Q: The target is L-2-amino-thiazoline-4-carboxylic acid hydrolase from Streptoalloteichus hindustanus, and the binder is a nanobody.
Target sequence: MAEDTPDPVPTAIRHATERLRRYHRLRALHGASHARELMVREETANQAATLGPLLGADTLATGFARAVPILASLGLVVDFVDVSTGDEDAALELMITCTCLRAAEELGAAEREPVLCDVELAAACRALPVLSAQVLARQTDGRPCCVFRYARRRDANPGVASDPAVDGTHSDQGRGDHDE
Starting binder sequence: QVQLQESGGGLVQAGGSLRLSCAASGGTDSIIATGWFRQAPGKEREFVAASIGYSGIGYYADSVRGRFTISRDNAKNTVYLEMNSLKPEDTAVYYCAAQRFEGDLTFGPESFGFWGQGTQVTVSS

Predicted structure:
Amino acid sequence: MAEDTPDPVPTAIRHATERLRRYHRLRALHGASHARELMVREETANQAATLGPLLGADTLATGFARAVPILASLGLVVDFVDVSTGDEDAALELMITCTCLRAAEELGAAEREPVLCDVELAAACRALPVLSAQVLARQTDGRPCCVFRYARRRDANPGVASDPAVDGTHSDQGRGDHDE
Amino acid sequence: QVQLQESGGGLVQAGGSLRLSCAASGGTDSIIATGWFRQAPGKEREFVAASIGYSGIGYYADSVRGRFTISRDNAKNTVYLEMNSLKPEDTAVYYCAAQRFEGDLTFGPESFGFWGQGTQVTVSS
Repeated sequence: MAEDTPDPVPTAIRHATERLRRYHRLRALHGASHARELMVREETANQAATLGPLLGADTLATGFARAVPILASLGLVVDFVDVSTGDEDAALELMITCTCLRAAEELGAAEREPVLCDVELAAACRALPVLSAQVLARQTDGRPCCVFRYARRRDANPGVASDPAVDGTHSDQGRGDHDE
Repeated sequence: QVQLQESGGGLVQAGGSLRLSCAASGGTDSIIATGWFRQAPGKEREFVAASIGYSGIGYYADSVRGRFTISRDNAKNTVYLEMNSLKPEDTAVYYCAAQRFEGDLTFGPESFGFWGQGTQVTVSS
């Protein structure tokens, strides 16, 4: 029974299609690098608003998991898995619904450029500097799902880390060779 | 530490159905995929299907897509493979396998660190 929603494209895919069309337009006018930078700037506030509150949880995996039902309601199938270590609080995002591929299909384009994911990850890290992110696998490269790794140091609480003031706790007295 | 126990194999006529189960125990935290491989006599072990993440998103080899369905019951740490429209060429030993994340997600057998003992599926004409 695979007929429950013969409906139009899911909301998240409609939005991705509009963003990909905009990327193609901006690329034609300004080149790929400039187009990506403009889209990162535009996306930064959205990432701050959507991901920022989730960083209040004890771990990234727990916080990000709160978004799973909302993303599912928009048509995105995603999971988060805790891969923390002693030094890092880390989560994998496992995304089956590749918005870049689905948007390209909607536009009738053959290109499989992962621009939307790249923009979103770059914007997230710009909006939330405590957070690092990296792509470990892409469906645009033929992998079964996209895998993104997010991380923050375990001593990087949601509050603002001061420049040198916080060093005292994790510099340890034995690290006096900081490029003296 | 992770132990996998398959069940549900057997003999079935072509066109029939079977359901395999894979119960996991031990340190299953950080398992990102649990799935099935199969090996027919004289052939290499080949990927069949995997349940990815906690939501159990299914990924399938082309030869079984549309006929096999993978699902999971997180409360029981169990993954199921529902095999429908079985063909004689589906005859094989089926192995449950699980993968922790180790920096990449691929579905070759070398990426799966935990294996069950296998269960025989035989499809007769």
Every structure here, and every gain, loss or tie, is a computed estimate and not a laboratory measurement. The first variant changes one CDR3 residue of the starting design, Phe107Ile. How does it fare?

A: It scores below the starting design, so Phe107 stays. Residues are numbered sequentially along each chain. In the starting model, the binder's Phe107 lies against the target's Pro144, in a loop. With isoleucine the model no longer settles on a dependable arrangement, so the new contacts can't be read. A likely reason is the loss of the flat aromatic ring, which suits a proline surface better than a smaller, branched side chain.

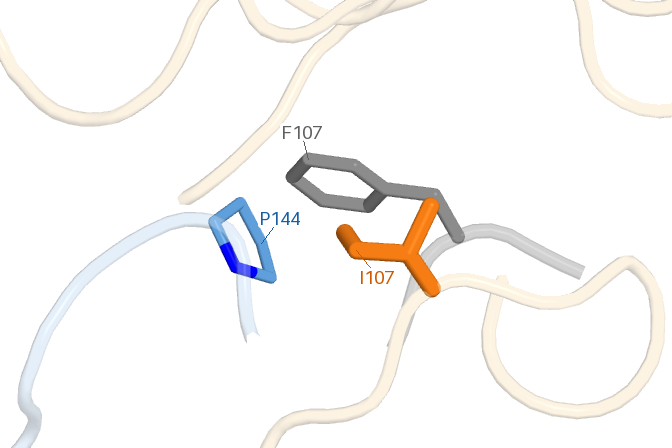
Close-up of Phe107Ile, with the old side chain in gray, the new one in orange and the target's Pro144 in blue. The close-ups each come from a single predicted structure, whose polar contacts are dashed; the text counts only contacts that most of the models share.

Q: The next variant makes two substitutions in the starting design: Gly56Leu in CDR2 and Asp104Leu in CDR3. Does the pair help?

A: No, it scores below the best design so far, which is still the starting one. Gly56 makes only slight contact with the target's Asp79, while Asp104 forms a salt bridge with the target's Arg143. Neither leucine has a reliably modelled position. Leucine carries no charge, so it can't replace that salt bridge, which probably contributes to the drop. The variant can't show how much of the loss belongs to Gly56Leu.

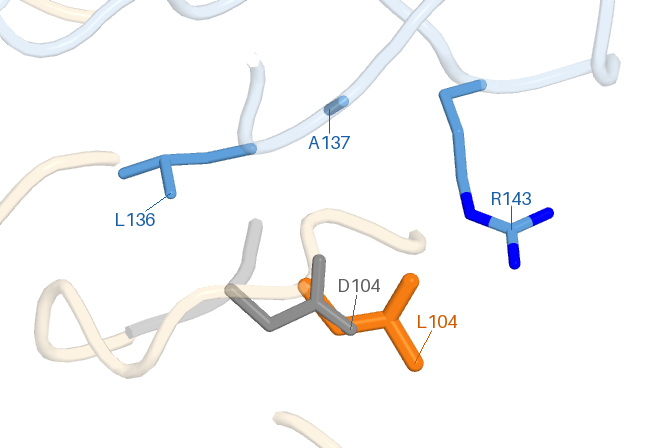
Close-up of Asp104Leu, with the target's Leu136, Ala137 and Arg143.

Q: Now a single CDR3 substitution, Phe101Glu, which trades an aromatic ring for a negative charge. What happens?

A: This variant also scores below the best design so far, and Phe101 is kept. The phenylalanine packs against two leucines on the target's strands, Leu92 and Leu136. Once glutamate takes its place, the predicted complex is too uncertain to give trustworthy contacts. The probable problem is polarity: a charged side chain is a poor match for a greasy surface.

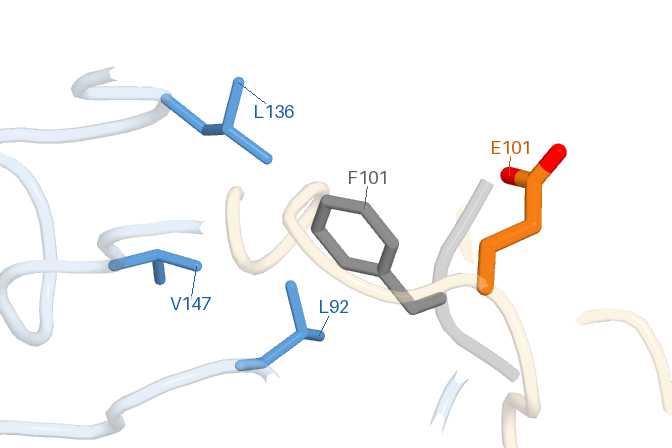
Close-up of Phe101Glu, with the variant laid onto the earlier design's pose and the target's Leu92, Leu136 and Val147 drawn.

Q: What if Phe101 becomes tyrosine instead, alongside a change in CDR2? The variant is Ser55Trp with Phe101Tyr.

A: The pair scores below the best design so far, and neither substitution is carried forward. Ser55 sits against the target's Asp79 and hydrogen-bonds to it, in part through its own backbone. Phe101 covers Leu92 and Leu136. Neither replacement can be placed with confidence. Tryptophan is far bulkier than serine, and tyrosine brings a polar hydroxyl towards leucines, so either could plausibly do harm. The pair doesn't separate them.

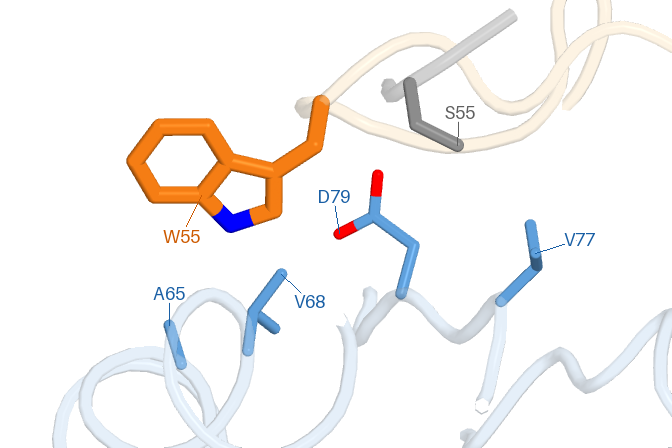
Close-up of Ser55Trp, with the target's Ala65, Val68, Val77 and Asp79.

Q: Next comes Thr106Glu, a single CDR3 substitution that adds a negative charge. Is it worth having?

A: It scores level with the best design so far, so the starting design stays in place. Thr106 makes little contact with the target's Arg143, whereas Glu106 forms a salt bridge with it. That looks like a gain on paper, but the prediction shows no net benefit. One possible reason is that the binder's Asp104 already pairs with the same arginine, leaving less for a second acid to add.

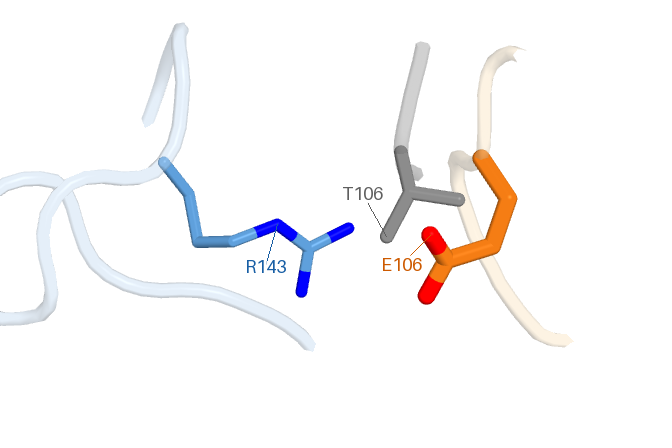
Close-up of Thr106Glu, with the target's Arg143.

Q: And Thr106Gln, which is similar in size to glutamate but uncharged?

A: That is another tie with the best design so far, and Thr106 remains. Gln106 packs against Arg143 where threonine scarcely reaches it, yet the outcome doesn't move. Taken with the glutamate result, this suggests that simply adding contact with Arg143 from position 106 isn't enough, whether or not the new side chain is charged.

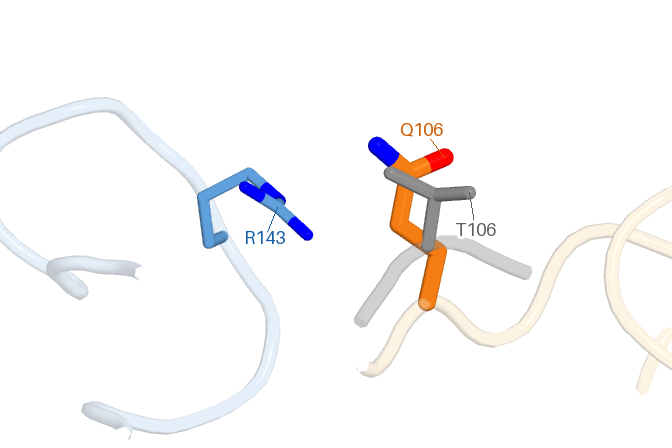
Close-up of Thr106Gln, with the target's Arg143.

Q: Here are two more substitutions made together, Gly53His in CDR2 and Phe101Ile in CDR3. Where does this variant land?

A: It scores below the best design so far, and both positions revert. Gly53 lies close to the target's Asp79 and Leu94 but has only light contact with them, and Phe101 packs on Leu92 and Leu136. Neither new side chain gets a dependable position. Isoleucine is greasy enough for the leucines but smaller than phenylalanine, so it may fill the space less well. Histidine may also crowd the spot where glycine sits, and the two effects can't be told apart.

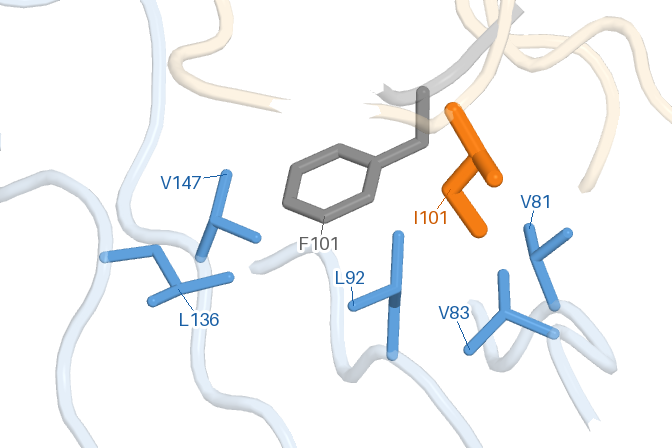
Close-up of Phe101Ile, with the variant laid onto the earlier design's pose and the target's Val81, Val83, Leu92, Leu136 and Val147 drawn.

Q: The next pair is Ser30Asn in CDR1 and Tyr54Arg in CDR2. Does it change anything?

A: It scores level with the best design so far, so neither substitution is kept. Asn30 packs on the target's Val83, whereas Ser30 only grazes Asp82. Arg54 keeps the backbone hydrogen bond to Asp79 that Tyr54 makes. Meanwhile, the neighbouring Ser55 loses one of its hydrogen bonds to Asp79. A small gain and a small loss may simply cancel.

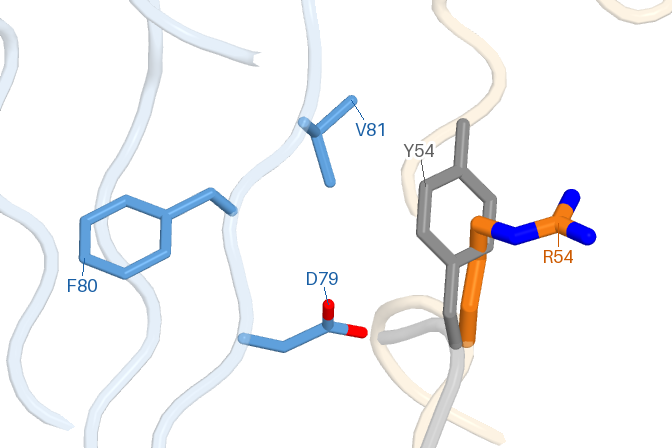
Close-up of Tyr54Arg, with the target's Asp79, Phe80 and Val81.

Q: Now Ile57Tyr in CDR2 goes together with Thr106Trp in CDR3, so two aromatic residues arrive at once. What is the result?

A: The variant scores above the best design so far and replaces it, so Tyr57 and Trp106 are both carried forward. Ile57 packs on the target's Val77 and Ile96, and Tyr57 is modelled against Ile96 alone. Trp106 packs on Arg143, which Thr106 hardly touches. The binder's Leu105 also gains contact with Pro144 and Cys145. The broad surface of tryptophan may help to cover this loop, but the two substitutions aren't tested separately.

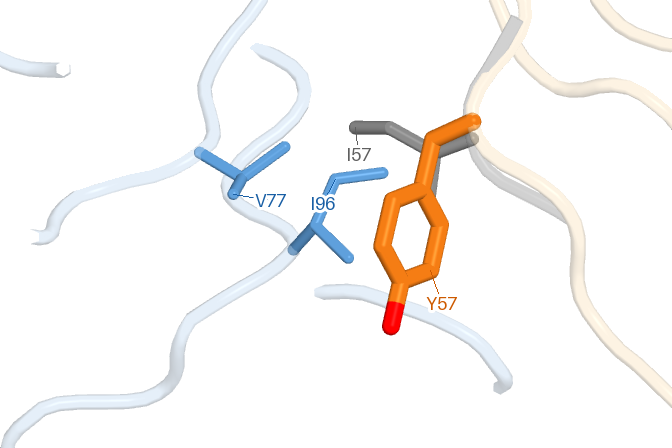
Close-up of Ile57Tyr, with the target's Val77 and Ile96.

Q: From that new best design, the next variant combines Tyr57Lys with Asp104Glu. How does it compare?

A: It scores far below the best design so far, and both substitutions are dropped. Tyr57 packs on Ile96, and Asp104 forms its salt bridge with Arg143. After the change, neither side chain has a trustworthy position. Lysine puts a positive charge near a greasy isoleucine, which is a plausible cost. Glutamate keeps the negative charge but is longer than aspartate, and this pair alone can't say whether that matters.

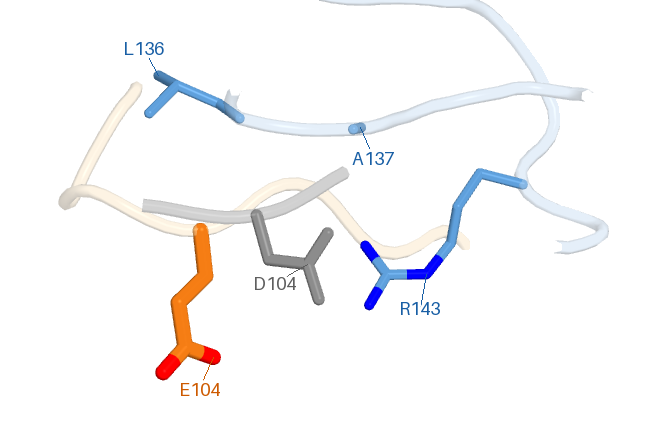
Close-up of Asp104Glu, with the target's Leu136, Ala137 and Arg143.

Q: Suppose the same two positions become greasier or aromatic: Tyr57Leu with Asp104Tyr?

A: This one also lands far below the best design so far, so Tyr57 and Asp104 stay. Again the model can't place either new residue reliably. Tyrosine has no negative charge to pair with Arg143, which is the likelier source of trouble, since leucine at position 57 is at least greasy enough to sit near Ile96. That remains an inference, because the substitutions come together.

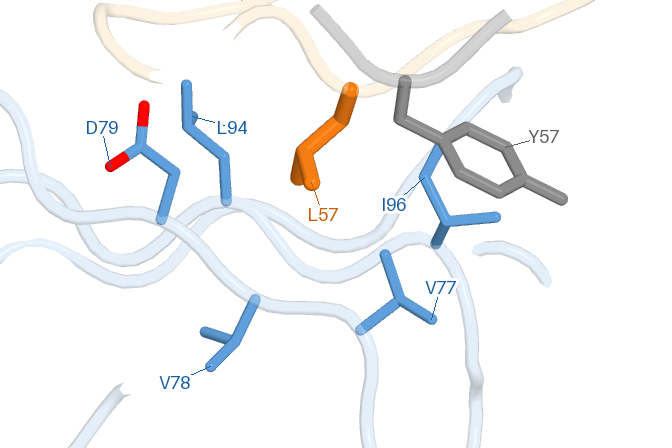
Close-up of Tyr57Leu, with the target's Val77, Val78, Asp79, Leu94 and Ile96.

Q: Next is a single CDR2 substitution, Ser55Arg, which swaps a small polar residue for a long, positively charged one. Does it pay?

A: Yes, it scores above the best design so far, and Arg55 is carried forward. The backbone hydrogen bond from position 55 to the target's Asp79 survives, and the new side chain also packs on Asp79 and on Val68, which lies in a helix. The binder's Tyr54 gains contact with Val81, though Leu105 gives up a backbone hydrogen bond to Arg143 and its packing on Cys145. Opposite charges on Arg55 and Asp79 probably favor the exchange.

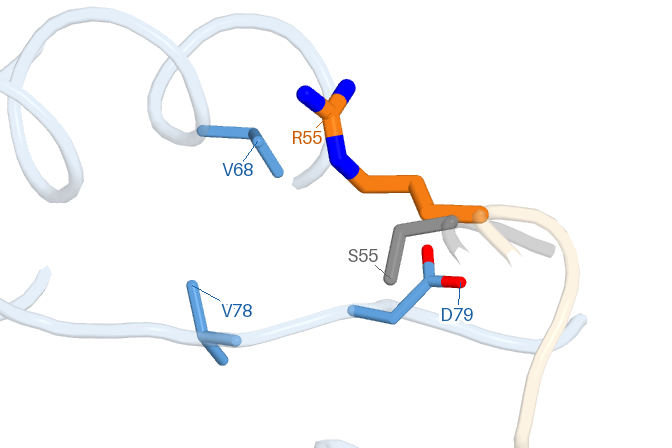
Close-up of Ser55Arg, with the target's Val68, Val78 and Asp79.

Q: Asp104Glu now appears by itself, on the design that carries Arg55. What does it do alone?

A: It scores far below the best design so far, and Asp104 stays. Glu104 still forms a salt bridge with Arg143, but the packing that Asp104 has against that arginine disappears. So charge alone doesn't satisfy this position. The extra length of glutamate may fit poorly here, although the listed contacts look too similar to account for so large a drop.

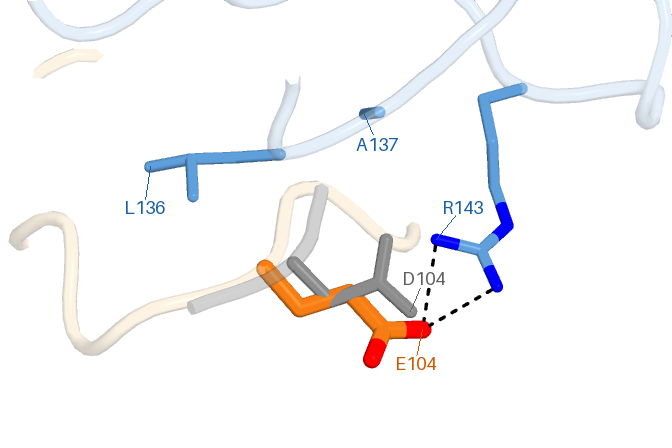
Close-up of Asp104Glu on the design carrying Arg55, with the target's Leu136, Ala137 and Arg143.

Q: What about Tyr54Pro, a single CDR2 substitution that removes a large aromatic side chain?

A: It scores above the best design so far, so Pro54 is carried forward. Tyr54 makes a backbone hydrogen bond to Asp79 and packs on Val81. Pro54 gives up the hydrogen bond but packs on both target residues. Nearby, the binder's Arg55 gains a salt bridge with Asp79, and Ile32 moves from Val81 to Leu94. A plausible reading is that the smaller proline leaves its neighbours room to settle.

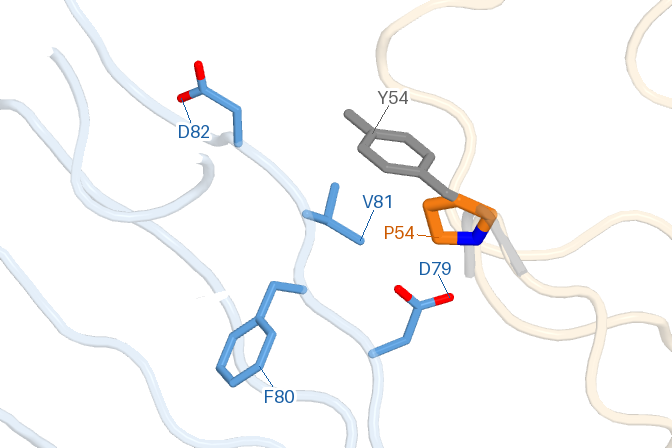
Close-up of Tyr54Pro, with the target's Asp79, Phe80, Val81 and Asp82.

Q: The next variant enlarges two greasy residues, Ile32Phe in CDR1 and Leu105Phe in CDR3. What follows?

A: It scores far above the best design so far, and both phenylalanines are carried forward. Ile32 packs on Leu94, and Phe32 reaches Cys145 as well. Leu105 packs on Pro144 and Val147, while Phe105 covers Leu136, Ala137 and Val147. The binder's Phe101 shifts away from Leu136 and Val147 towards Val81 and Leu94, and Ile52 gains Ile96. Larger aromatic side chains probably fill this greasy surface better, but the pair leaves their shares unknown.

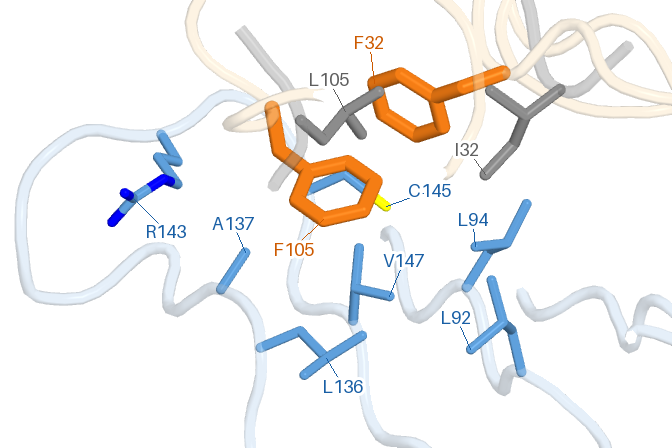
Close-up of Ile32Phe and Leu105Phe, with the target's Leu92, Leu94, Leu136, Ala137, Arg143, Cys145 and Val147.

Q: Position 105 is then changed alone, with Phe105Thr. How does the small polar residue do?

A: It falls far below the best design so far, so Phe105 stays. Thr105 has only weak contact with Ala137 and Val147 and none listed with Leu136. The binder also shifts on the target, and contacts elsewhere go with it: Ile52 loses Ile96, and Phe101 loses Val81 and Leu94. Threonine is probably too small and too polar to hold this greasy patch. The result shows that phenylalanine is predicted to beat threonine here, not by how much it beats leucine.

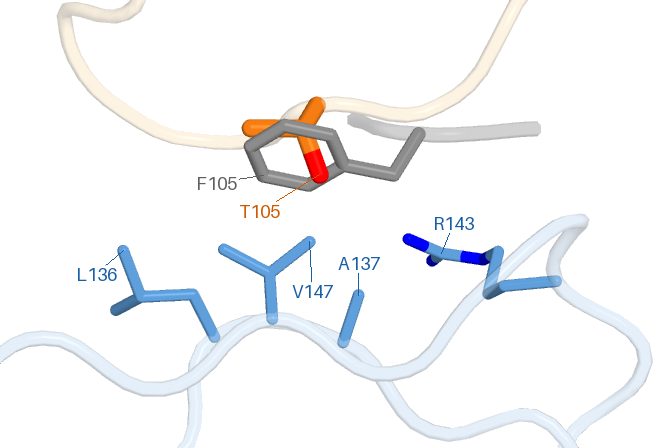
Close-up of Phe105Thr, with the target's Leu136, Ala137, Arg143 and Val147.

Q: Now Phe32Leu in CDR1 is paired with Gly53Met in CDR2. Is this variant any better?

A: It scores far below the best design so far, and neither substitution is kept. Phe32 packs on Leu94 and Cys145, and Gly53 sits lightly beside Asp79 and Leu94. Neither replacement has a dependable modelled position. Leucine gives up the aromatic ring, and methionine adds bulk where glycine has none. Either may be at fault, and the pair can't decide between them.

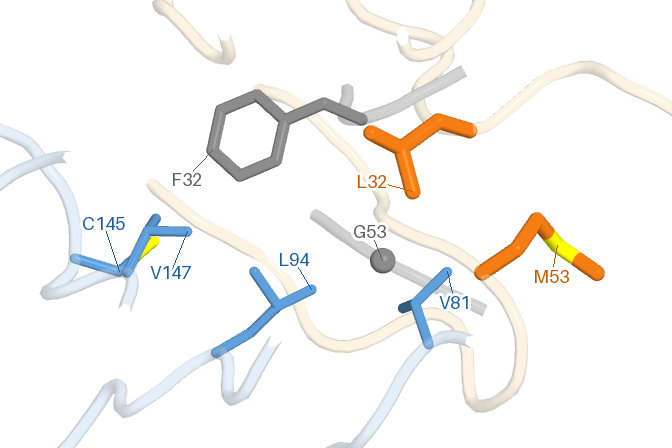
Close-up of Phe32Leu and Gly53Met, with the target's Val81, Leu94, Cys145 and Val147.

Q: And Tyr59Leu, a single CDR2 substitution?

A: It scores below the best design so far, and Tyr59 remains. Both the old and new side chains pack on the target's Pro144, so the listed contacts don't explain the loss. Tyrosine's aromatic ring may simply suit proline better than leucine does, as Phe107 also appears to.

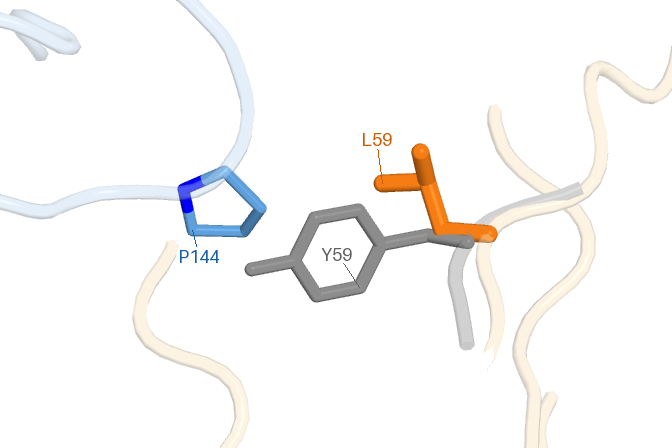
Close-up of Tyr59Leu, with the target's Pro144.

Q: Which design finishes as the overall best?

A: It is the one with Phe32, Pro54, Arg55, Tyr57, Phe105 and Trp106, which scores far above the starting design. Its interface is modelled with confidence.
Final binder sequence: QVQLQESGGGLVQAGGSLRLSCAASGGTDSIFATGWFRQAPGKEREFVAASIGPRGYGYYADSVRGRFTISRDNAKNTVYLEMNSLKPEDTAVYYCAAQRFEGDFWFGPESFGFWGQGTQVTVSS

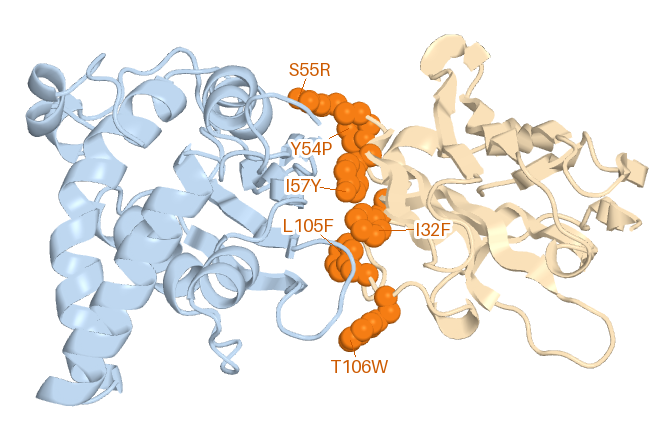
The whole final complex, with the target in pale blue, the binder in pale orange and the side chains that differ from the start shown as orange spheres.

Q: What, then, does this target want from a binder?

A: The predictions favor a greasy, largely aromatic centre flanked by a few well-placed polar contacts. In CDR3, Phe101 covers Val81, Leu92 and Leu94, and Phe105 covers Leu136, Ala137 and Val147. Glutamate at 101 and threonine at 105 each lose when tried alone. Tyrosine and isoleucine at 101 also sit in losing variants, but always with a second substitution.

At the edges, the target's Pro144 favors aromatic partners, Tyr59 and Phe107, over leucine and isoleucine respectively. Trp106 lies along Asp141, Gly142 and Arg143, and Tyr57 packs on Val77 and Ile96. Those two arrive together, so their separate value is open. The same caution applies to Phe32, which packs on Leu94 and Cys145.

Around Asp79, Arg55 and Pro54 each improve the prediction alone: a positively charged side chain beside an acid, next to a compact one. Position 104 favors aspartate specifically. Even glutamate costs a great deal there, although the final model lists a backbone hydrogen bond to Arg143 at this position and no salt bridge.

What to avoid is charge against the greasy strands, small polar residues at 105, and any replacement of Asp104 that merely keeps its charge. Bulk at Gly53 or Gly56 is also doubtful, though it is only ever tested alongside other substitutions. Finally, an extra contact is no guarantee: glutamate and glutamine at 106 both reach Arg143 better than threonine does, and neither improves the predicted result.